# Recognition of FliW by a 77-residue minibinder

Target, the flagellar assembly protein FliW from Deefgea: MQVYPSRFGQIEVDPETIIQFPLGIPGFEDCKNYKLLHEEKPNPKVLWLQSLDDAAVLFTLVETERLGLNYALTLSDAECQTIELTAPSDAKLFLILSRPEGGAISVNTNAPLVINLNTRKGLQKIDVKADIVFRNA

Starting binder: MRLILEFTDLDGDEETVIFDLNNIENLPEFAKHVAKFFYELFTDDDDYDVDLEFKFPDEGIAEIDGGKVRIYVEFDQ

Backbone model:
């Protein structure tokens, strides 16, 4: 367990739970190590992706499944190598909820985070042009 | 296009959620689903009824316990 500063005070982090973004997230390329946080309640609706490299950097995430969104998405060979993705079922997709001017919550469905659950490595895929299908789960 | 959801509670407090969307099948059901999702997120309340009426492409209006949700679509050029 290691202790890191965060937007929530100091947090203890098990190194095996750290999620790496080898290329960072666009606009935050110097932040490569993250902890995924949630409220201590049943079935939380959002998650927080807290940078361990810069405590001021925090992203609010929602799983695309929680919104019923299904992506027909193909990663390039380079993208698959970046997150060491070998099976599509190992990938989980998230959308960032942001307030770009402190007002409305903006959800850009064309820029999901893709996280490989087995390797704990992720990337952000920009300008996704694949069809998105809503399915009522 | 953009899907906009405007939430107003009984005290007049407002929240707005904007989705940037390319192609999406079943937009009315998606809009209903995310209206419920964000209502529950903002109020921490999952015991409610929603009466949602859509007149695409213009707008729909729903009432959720304790507030209103105005839902509409803006098309990009």
């Amino acid at each position: 367990m290691q202790v890191y500063p965060s937007r929530f005070g100091q947090i203890e982090v098990d190194p095996e739970t750290i999620i790496q973004f080898p290329l960072g997230i666009p606009g935050f390329e110097d932040c490569k190590n993250y902890k995924l946080l949630h409220e201590e309640k049943p079935n939380p609706k959002v998650l927080w992706l807290q940078s361990l490299d810069d405590a001021a950097v925090l992203f609010t995430l929602v799983e695309t499944e929680r919104l019923g969104l299904n992506y027909a998405l193909t990663l390039s060979d380079a993208e698959c190598q970046t997150i060491e993705l070998t099976a599509p079922s190992d990938a989980k997709l998230f959308l960032i909820l942001s307030r770009p001017e402190g007002g409305a919550i903006s959800v850009n469905t064309n820029a999901p985070l893709v996280i490989n659950l087995n390797t704990r490595k992720g990337l952000q895929k920009i300008d996704v042009k694949a069809d998105i299908v809503f399915r009522n789960a | 296009m953009r899907l906009i959801l405007e939430f107003t509670d009984l005290d007049g407090d407002e929240e707005t959620v904007i989705f940037d969307l390319n192609n999406i099948e079943n937009l009315p059901e998606f809009a209903k689903h995310v209206a419920k999702f964000f209502y529950e997120l903002f109020t921490d309340d999952d015991d409610y009824d929603v009466d949602l009426e859509f007149k695409f492409p213009d707008e729909g209006i729903a009432e959720i316990d304790g507030g209103k949700v105005r839902i509409y679509v803006e098309f990009d050029q």

The site had two adjoining parts. The binder's second strand paired with the target backbone at Ile105, Val107 and Thr109, while its first helix covered a largely hydrophobic patch including target Val62, Leu67, Leu69, Leu97 and Phe134. The binder's connecting loop lay near target residues 131 to 134.

All structures and binding effects described here were computed, not measured. Each mutant was made from the baseline, the best design up to that point, and compared with it.

## The helix face and the connecting loop

The first mutant changed Asn23 to Gly, Phe37 to Gln and Glu40 to Asp. Asn23 had grazed target Asp131 and Ile132, Phe37 had rested against Lys45, Val62, Arg66 and Leu67, and Glu40 had formed a salt bridge with Lys45. The predicted effect was negative. Gly23 made no steady contact, Gln37 hydrogen-bonded to target Arg66, and Asp40 made a backbone hydrogen bond with Lys45. These bonds probably could not replace the buried ring and the ion pair.

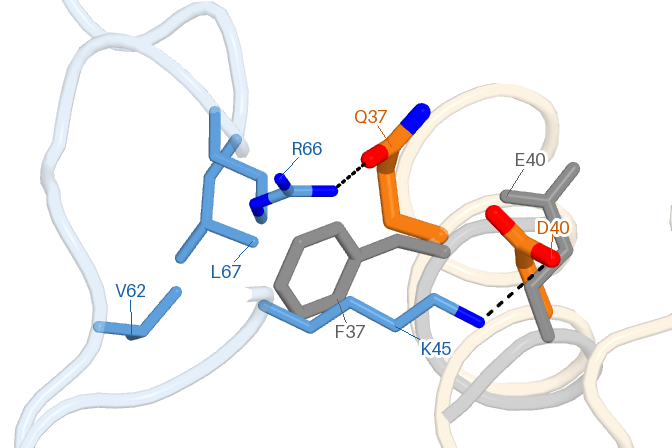
Phe37 to Gln and Glu40 to Asp beside target Lys45, Val62, Arg66 and Leu67, with old side chains gray, new ones orange and target residues blue. Dashes in these pictures mark polar contacts in a single prediction; the text goes by what most predictions agree on, which may be fewer bonds.

Next came Ile18 to Leu, Phe30 to Leu and Phe42 to Tyr. Ile18 had paired with the target strand and touched Ala104, Phe30 had met Leu69 and Phe134, and Phe42 had met Ile105. The predicted effect was strongly negative. Each replacement kept its partners, though binder Asp20 lost its backbone pairing with target Thr109. The contacts did not explain so large a loss.

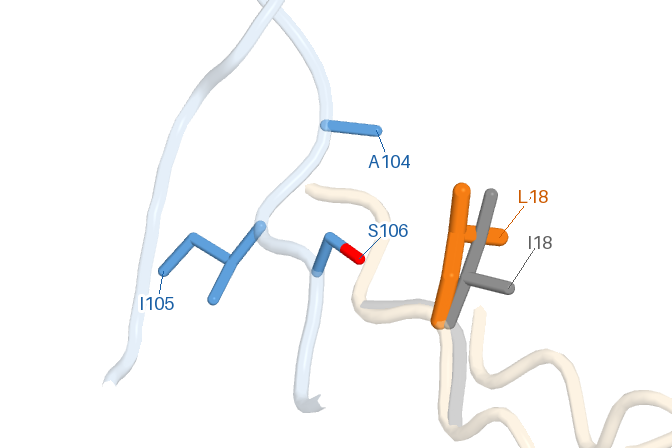
Ile18 to Leu beside target Ala104, Ile105 and Ser106.

Binder Asn22, which hydrogen-bonded to target Asn110, was then changed to Tyr. This had a positive predicted effect and became the baseline. The ring lay against target Lys129, whose long aliphatic stem suits an aromatic partner. Binder Ile24 now met Ile132, and Glu25 and Asn26 hydrogen-bonded to the backbone of Phe134, suggesting that the tyrosine had settled the whole loop onto the target.

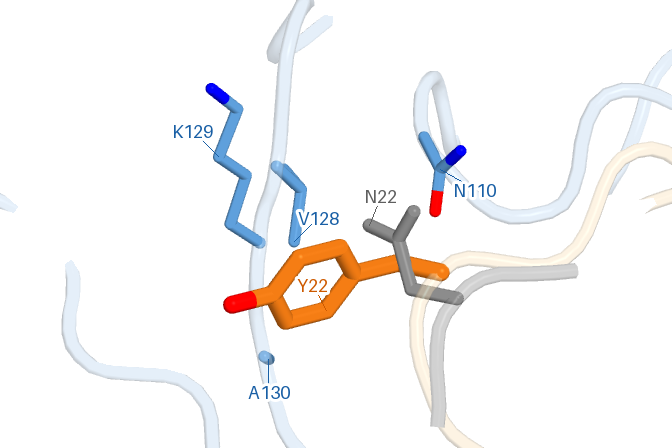
Asn22 to Tyr beside target Asn110, Val128, Lys129 and Ala130.

Asn23 to Tyr and Glu25 to Tyr followed. Asn23 had bonded to target Asp131 and Ile132, while Glu25 had paired with the backbone of Ile132 and Phe134 and touched Val133. Together they were negative in the prediction. Both tyrosines only brushed the target, and binder Ile24 and Asn26 lost their contacts, so the loop had apparently lifted away.

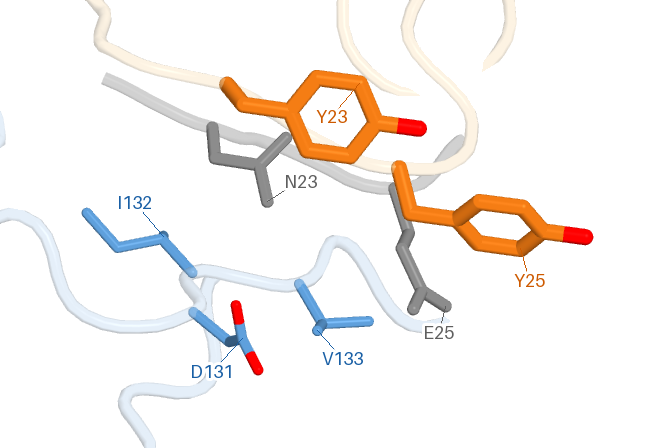
Asn23 to Tyr and Glu25 to Tyr beside target Asp131, Ile132 and Val133.

Phe30 to Val and Phe37 to Gln replaced rings that lay, respectively, on target Leu69 and Phe134 and on Lys45, Val62 and Leu67. A large negative effect was predicted. Val30 reached only Phe134 and Gln37 only Leu67, while binder Asp20 lost its strand pairing and Ile24 left Ile132. Reduced hydrophobic cover may have unsettled the neighboring strand and loop too.

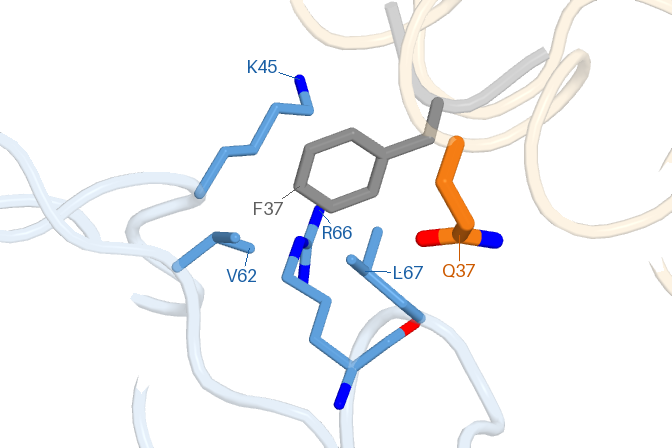
Phe37 to Gln beside target Lys45, Val62, Arg66 and Leu67.

## The end of the strand and its surroundings

Another mutant combined Asp20 to Asn with Ile24 to Phe. Asp20 had paired with target Val107 and Thr109 and touched Asn108, and Ile24 had leaned on Ile132. The predicted effect was neutral, and the baseline stood. Phe24 extended its reach to target Leu69 and Phe134, but Asn20 lost the Asn108 contact and part of its bonding to Thr109. Gain and loss may have cancelled.

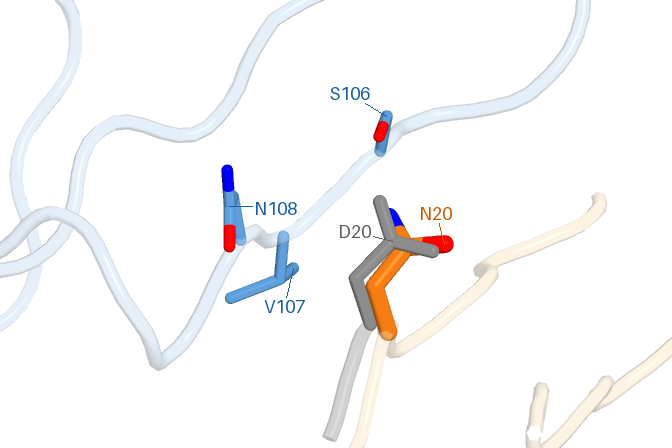
Asp20 to Asn beside target Ser106, Val107 and Asn108.

Asp20 to Arg, Leu21 to Tyr and Asn23 to Lys were made together. Asp20 had held the same strand contacts, Leu21 had touched target Thr109, and Asn23 had bonded to Asp131 and Ile132. The predicted effect was positive, and all three entered the baseline. Arg20 and Tyr21 kept their predecessors' contacts, while Lys23 merely skimmed target Ala130, Asp131 and Ile132. A lysine near Asp131 might be electrostatically favorable, but the contacts did not show which mutation helped.

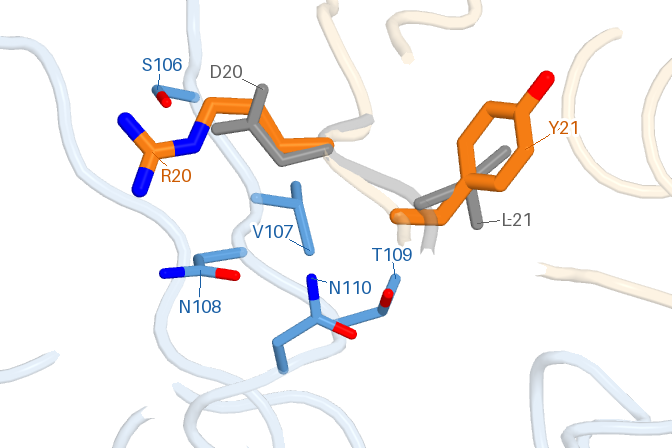
Asp20 to Arg and Leu21 to Tyr beside target residues Ser106 through Asn110.

In the helix, Phe38 to Trp and Glu40 to Asp altered residues that met target Leu97 and Lys45, respectively. The prediction showed a negative effect. The Leu97 contact and Lys45 salt bridge survived, but binder Phe42 left Ile105 and Tyr22 lost a backbone hydrogen bond with Asn110. The larger indole or the shorter acid may have shifted the helix.

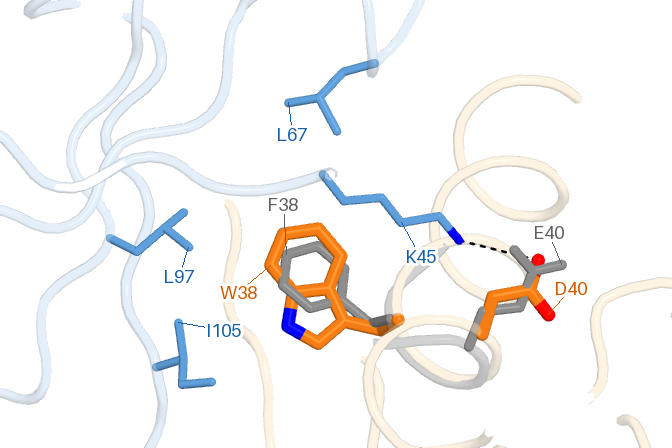
Phe38 to Trp and Glu40 to Asp beside target Lys45, Leu67, Leu97 and Ile105.

The next mutant carried Glu15 to Thr, Lys23 to Phe and Glu25 to Asp. Glu15 had formed a salt bridge with target Arg99, Lys23 had been in light contact, and Glu25 had paired with Ile132 and Phe134. Their combined predicted effect was negative. Thr15 hardly reached Arg99, Phe23 remained peripheral, and both Asp25 and Asn26 lost their bonds to the Phe134 backbone. Either the missing ion pair or the looser loop could have been responsible.

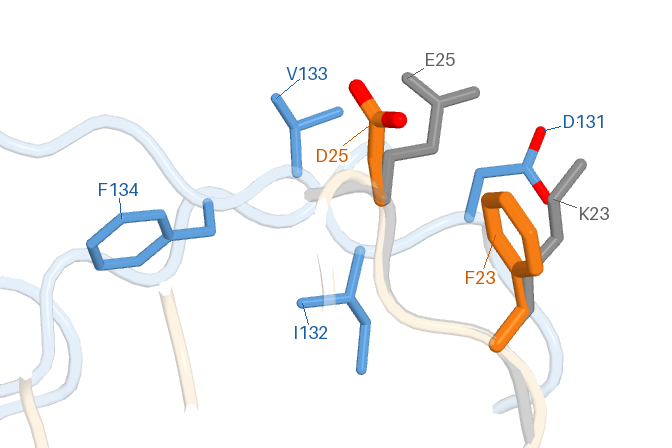
Lys23 to Phe and Glu25 to Asp beside target Asp131, Ile132, Val133 and Phe134.

Arg20 to Lys, Glu25 to Ser and Phe37 to Ala came next. Arg20 and Glu25 had supplied backbone pairing, and Phe37 had covered target Lys45, Val62 and Leu67. The effect was predicted to be negative. Lys20 and Ser25 preserved the pairing, but Ala37 had no lasting contact, binder Glu40 lost its salt bridge, and Asn26 lost its hydrogen bond. Removal of the ring was the likeliest cause, although it was not tested alone.

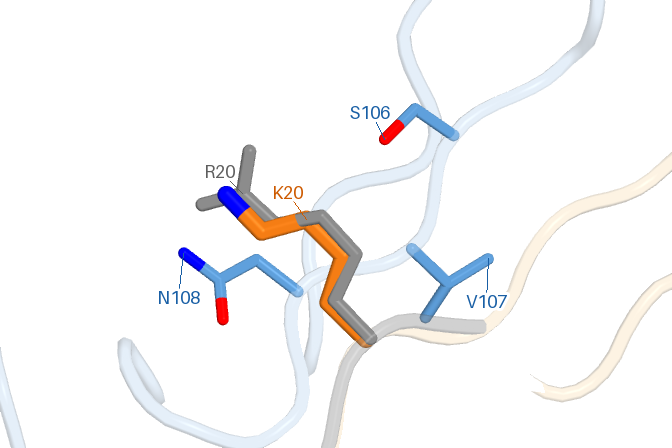
Arg20 to Lys beside target Ser106, Val107 and Asn108.

## Side chains along the paired strand

Binder Phe19, resting on target Val107, was changed to Val. The predicted effect was neutral, so Phe stayed. Val19 only grazed Val107 and Thr109, and binder Val17 left Ile105, but Ile24 gained contact with Leu69. That repacking may have compensated, as may valine's preference for strands.

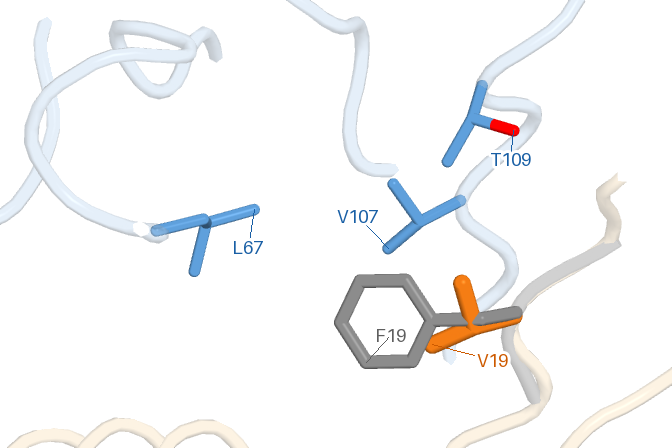
Phe19 to Val beside target Leu67, Val107 and Thr109.

Ile18 to Arg replaced a residue that touched target Ala104 and paired with Ile105 and Val107. Predicted binding was essentially unchanged, and Ile was retained. Arg18 gave up the Ala104 contact but kept the pairing, suggesting that this position contributed mainly through its backbone.

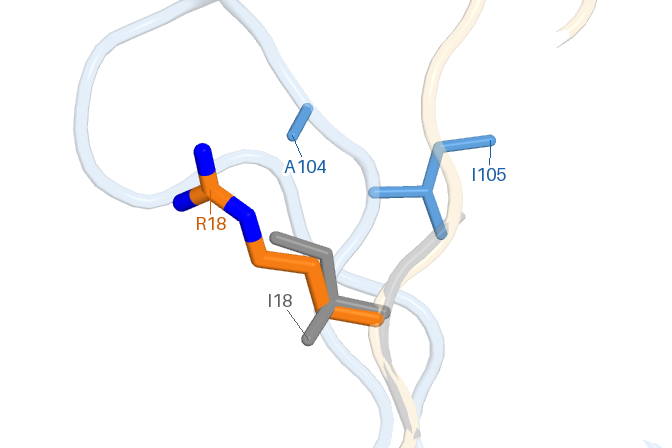
Ile18 to Arg beside target Ala104 and Ile105.

Arg20 to Glu was combined with Asp58 to Asn. Arg20 had paired with target Val107 and Thr109 and touched Asn108, whereas Asp58 lay in a loop without steady target contact. A positive effect was predicted, and both mutations joined the baseline. Glu20 made the same contacts and Asn58 made none, leaving the gain unexplained.

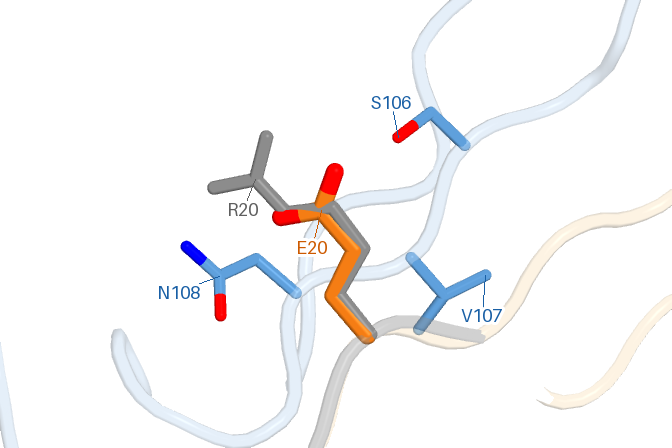
Arg20 to Glu beside target Ser106, Val107 and Asn108.

Phe19, by then touching both target Leu67 and Val107, was changed to Leu. Here the predicted effect was negative. Leu19 met Val107 and Thr109 but not Leu67. Binder Glu20 gained a hydrogen bond to Asn108 and Lys23 a salt bridge to Asp131, yet Val17 left Ile105 and Asn26 lost its bond to Phe134. Since the smaller valine had been tolerated on an earlier baseline, size alone was an unlikely explanation, and leucine's shape may have disturbed the loop.

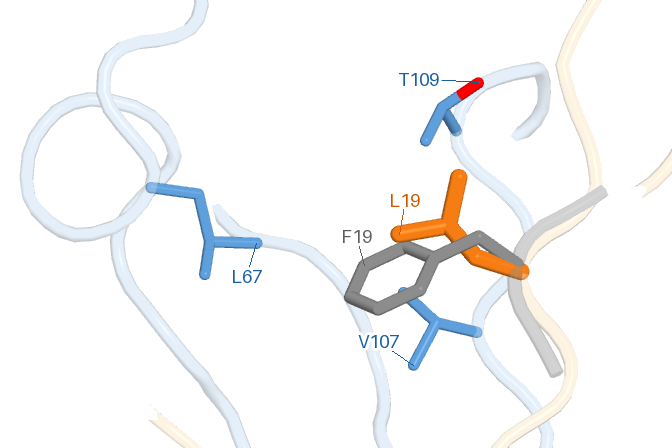
Phe19 to Leu beside target Leu67, Val107 and Thr109.

## Where helix, loop and strand meet

Glu25 to Lys, Phe30 to Tyr and Phe37 to Val formed one mutant. Glu25 had paired with target Ile132 and Phe134, Phe30 had met Leu69 and Phe134, and Phe37 had covered Lys45, Val62 and Leu67. The predicted effect was large and negative. Tyr30 added a Leu67 contact, but Val37 scarcely reached the target, Lys25 and Asn26 let go of Phe134, and Glu40 lost its salt bridge. A hydroxyl among hydrophobic residues and the missing ring at 37 could both have contributed.

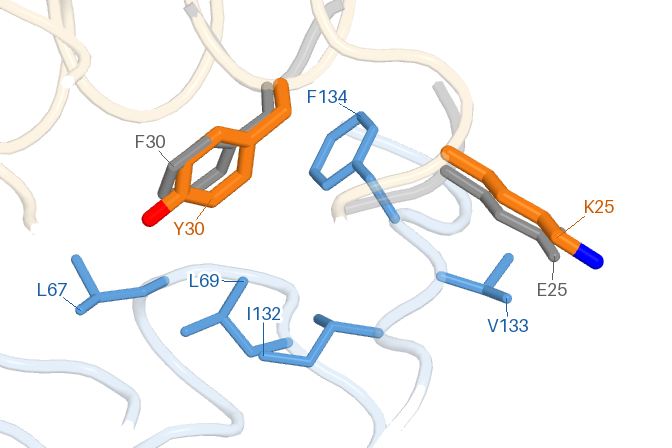
Glu25 to Lys and Phe30 to Tyr beside target Leu67, Leu69, Ile132, Val133 and Phe134.

Ile24 to Lys and Glu29 to Lys replaced residues lying against target Ile132 and Phe134, respectively. This pair had a strongly negative predicted effect. Lys29 still touched Phe134, but Lys24 made no stable contact, Tyr22 lost Lys129 and Asn110, and Glu20 lost its pairing with Thr109. A charge at 24, where Ile and Phe had both found hydrophobic partners, plausibly displaced the loop.

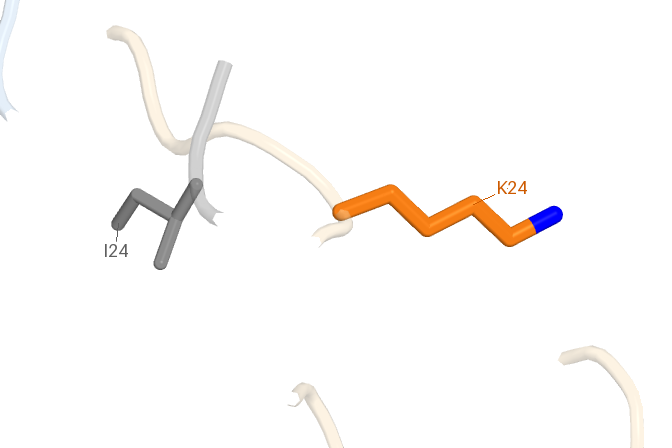
Ile24 to Lys, with the old binder laid onto the new pose and no target residue near enough to draw.

Glu20 to Ser altered the residue that paired with target Val107 and Thr109 and touched Asn108. The predicted effect was neutral, and Glu remained. Ser20 lost the Asn108 contact but kept the backbone bonds, which apparently mattered more than side-chain length or charge.

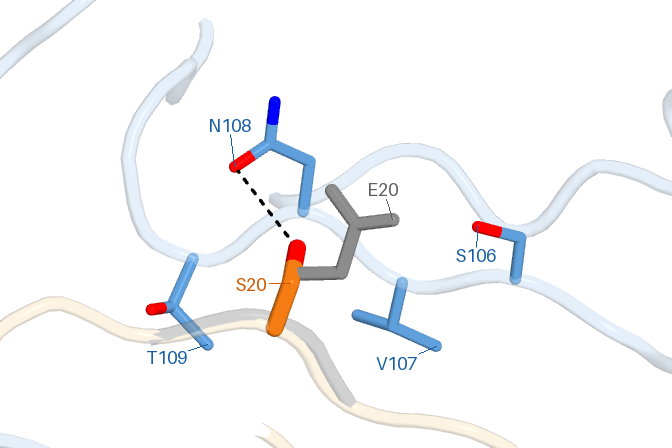
Glu20 to Ser beside target Ser106, Val107, Asn108 and Thr109.

## What the site asks of a binder

The best design carried Asp20 to Glu, Leu21 to Tyr, Asn22 to Tyr, Asn23 to Lys and Asp58 to Asn. It was predicted to bind far better than the starting binder, with a confidently modelled interface.

Final binder: MRLILEFTDLDGDEETVIFEYYKIENLPEFAKHVAKFFYELFTDDDDYDVDLEFKFPNEGIAEIDGGKVRIYVEFDQ

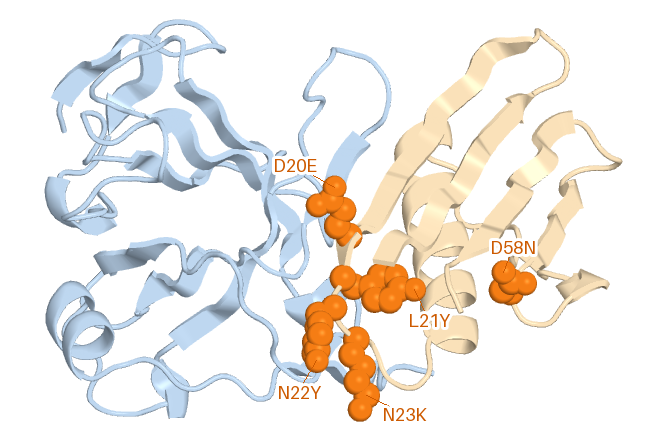
The final complex, with the target pale blue, the binder pale orange and side chains that differ from the start shown as orange spheres.

The predictions favored a binder strand, residues 16 to 20, paired with target Ile105, Val107 and Thr109. Positions 18 and 20 accepted varied side chains, while at 19 Phe or Val fared better than Leu. In the loop, they favored Tyr22 against target Lys129, the only gain traced to a single mutation, and a hydrophobic residue at 24 against Ile132. Binder residues 25 and 26 were best kept bonded to the Phe134 backbone, since every mutant that lost the Asn26 bond had a negative predicted effect.

On the helix, the predictions favored phenylalanines at 30 and 37 over target Leu69, Phe134, Val62 and Leu67, flanked by Phe38 on Leu97 and Phe42 on Ile105. At the margins, Glu15 and Glu40 complemented target Arg99 and Lys45. They disfavored smaller or more polar replacements at 30 and 37, tyrosines at 23 and 25, and lysines at 24 and 29, although these were all tested in combination and their individual costs remained uncertain.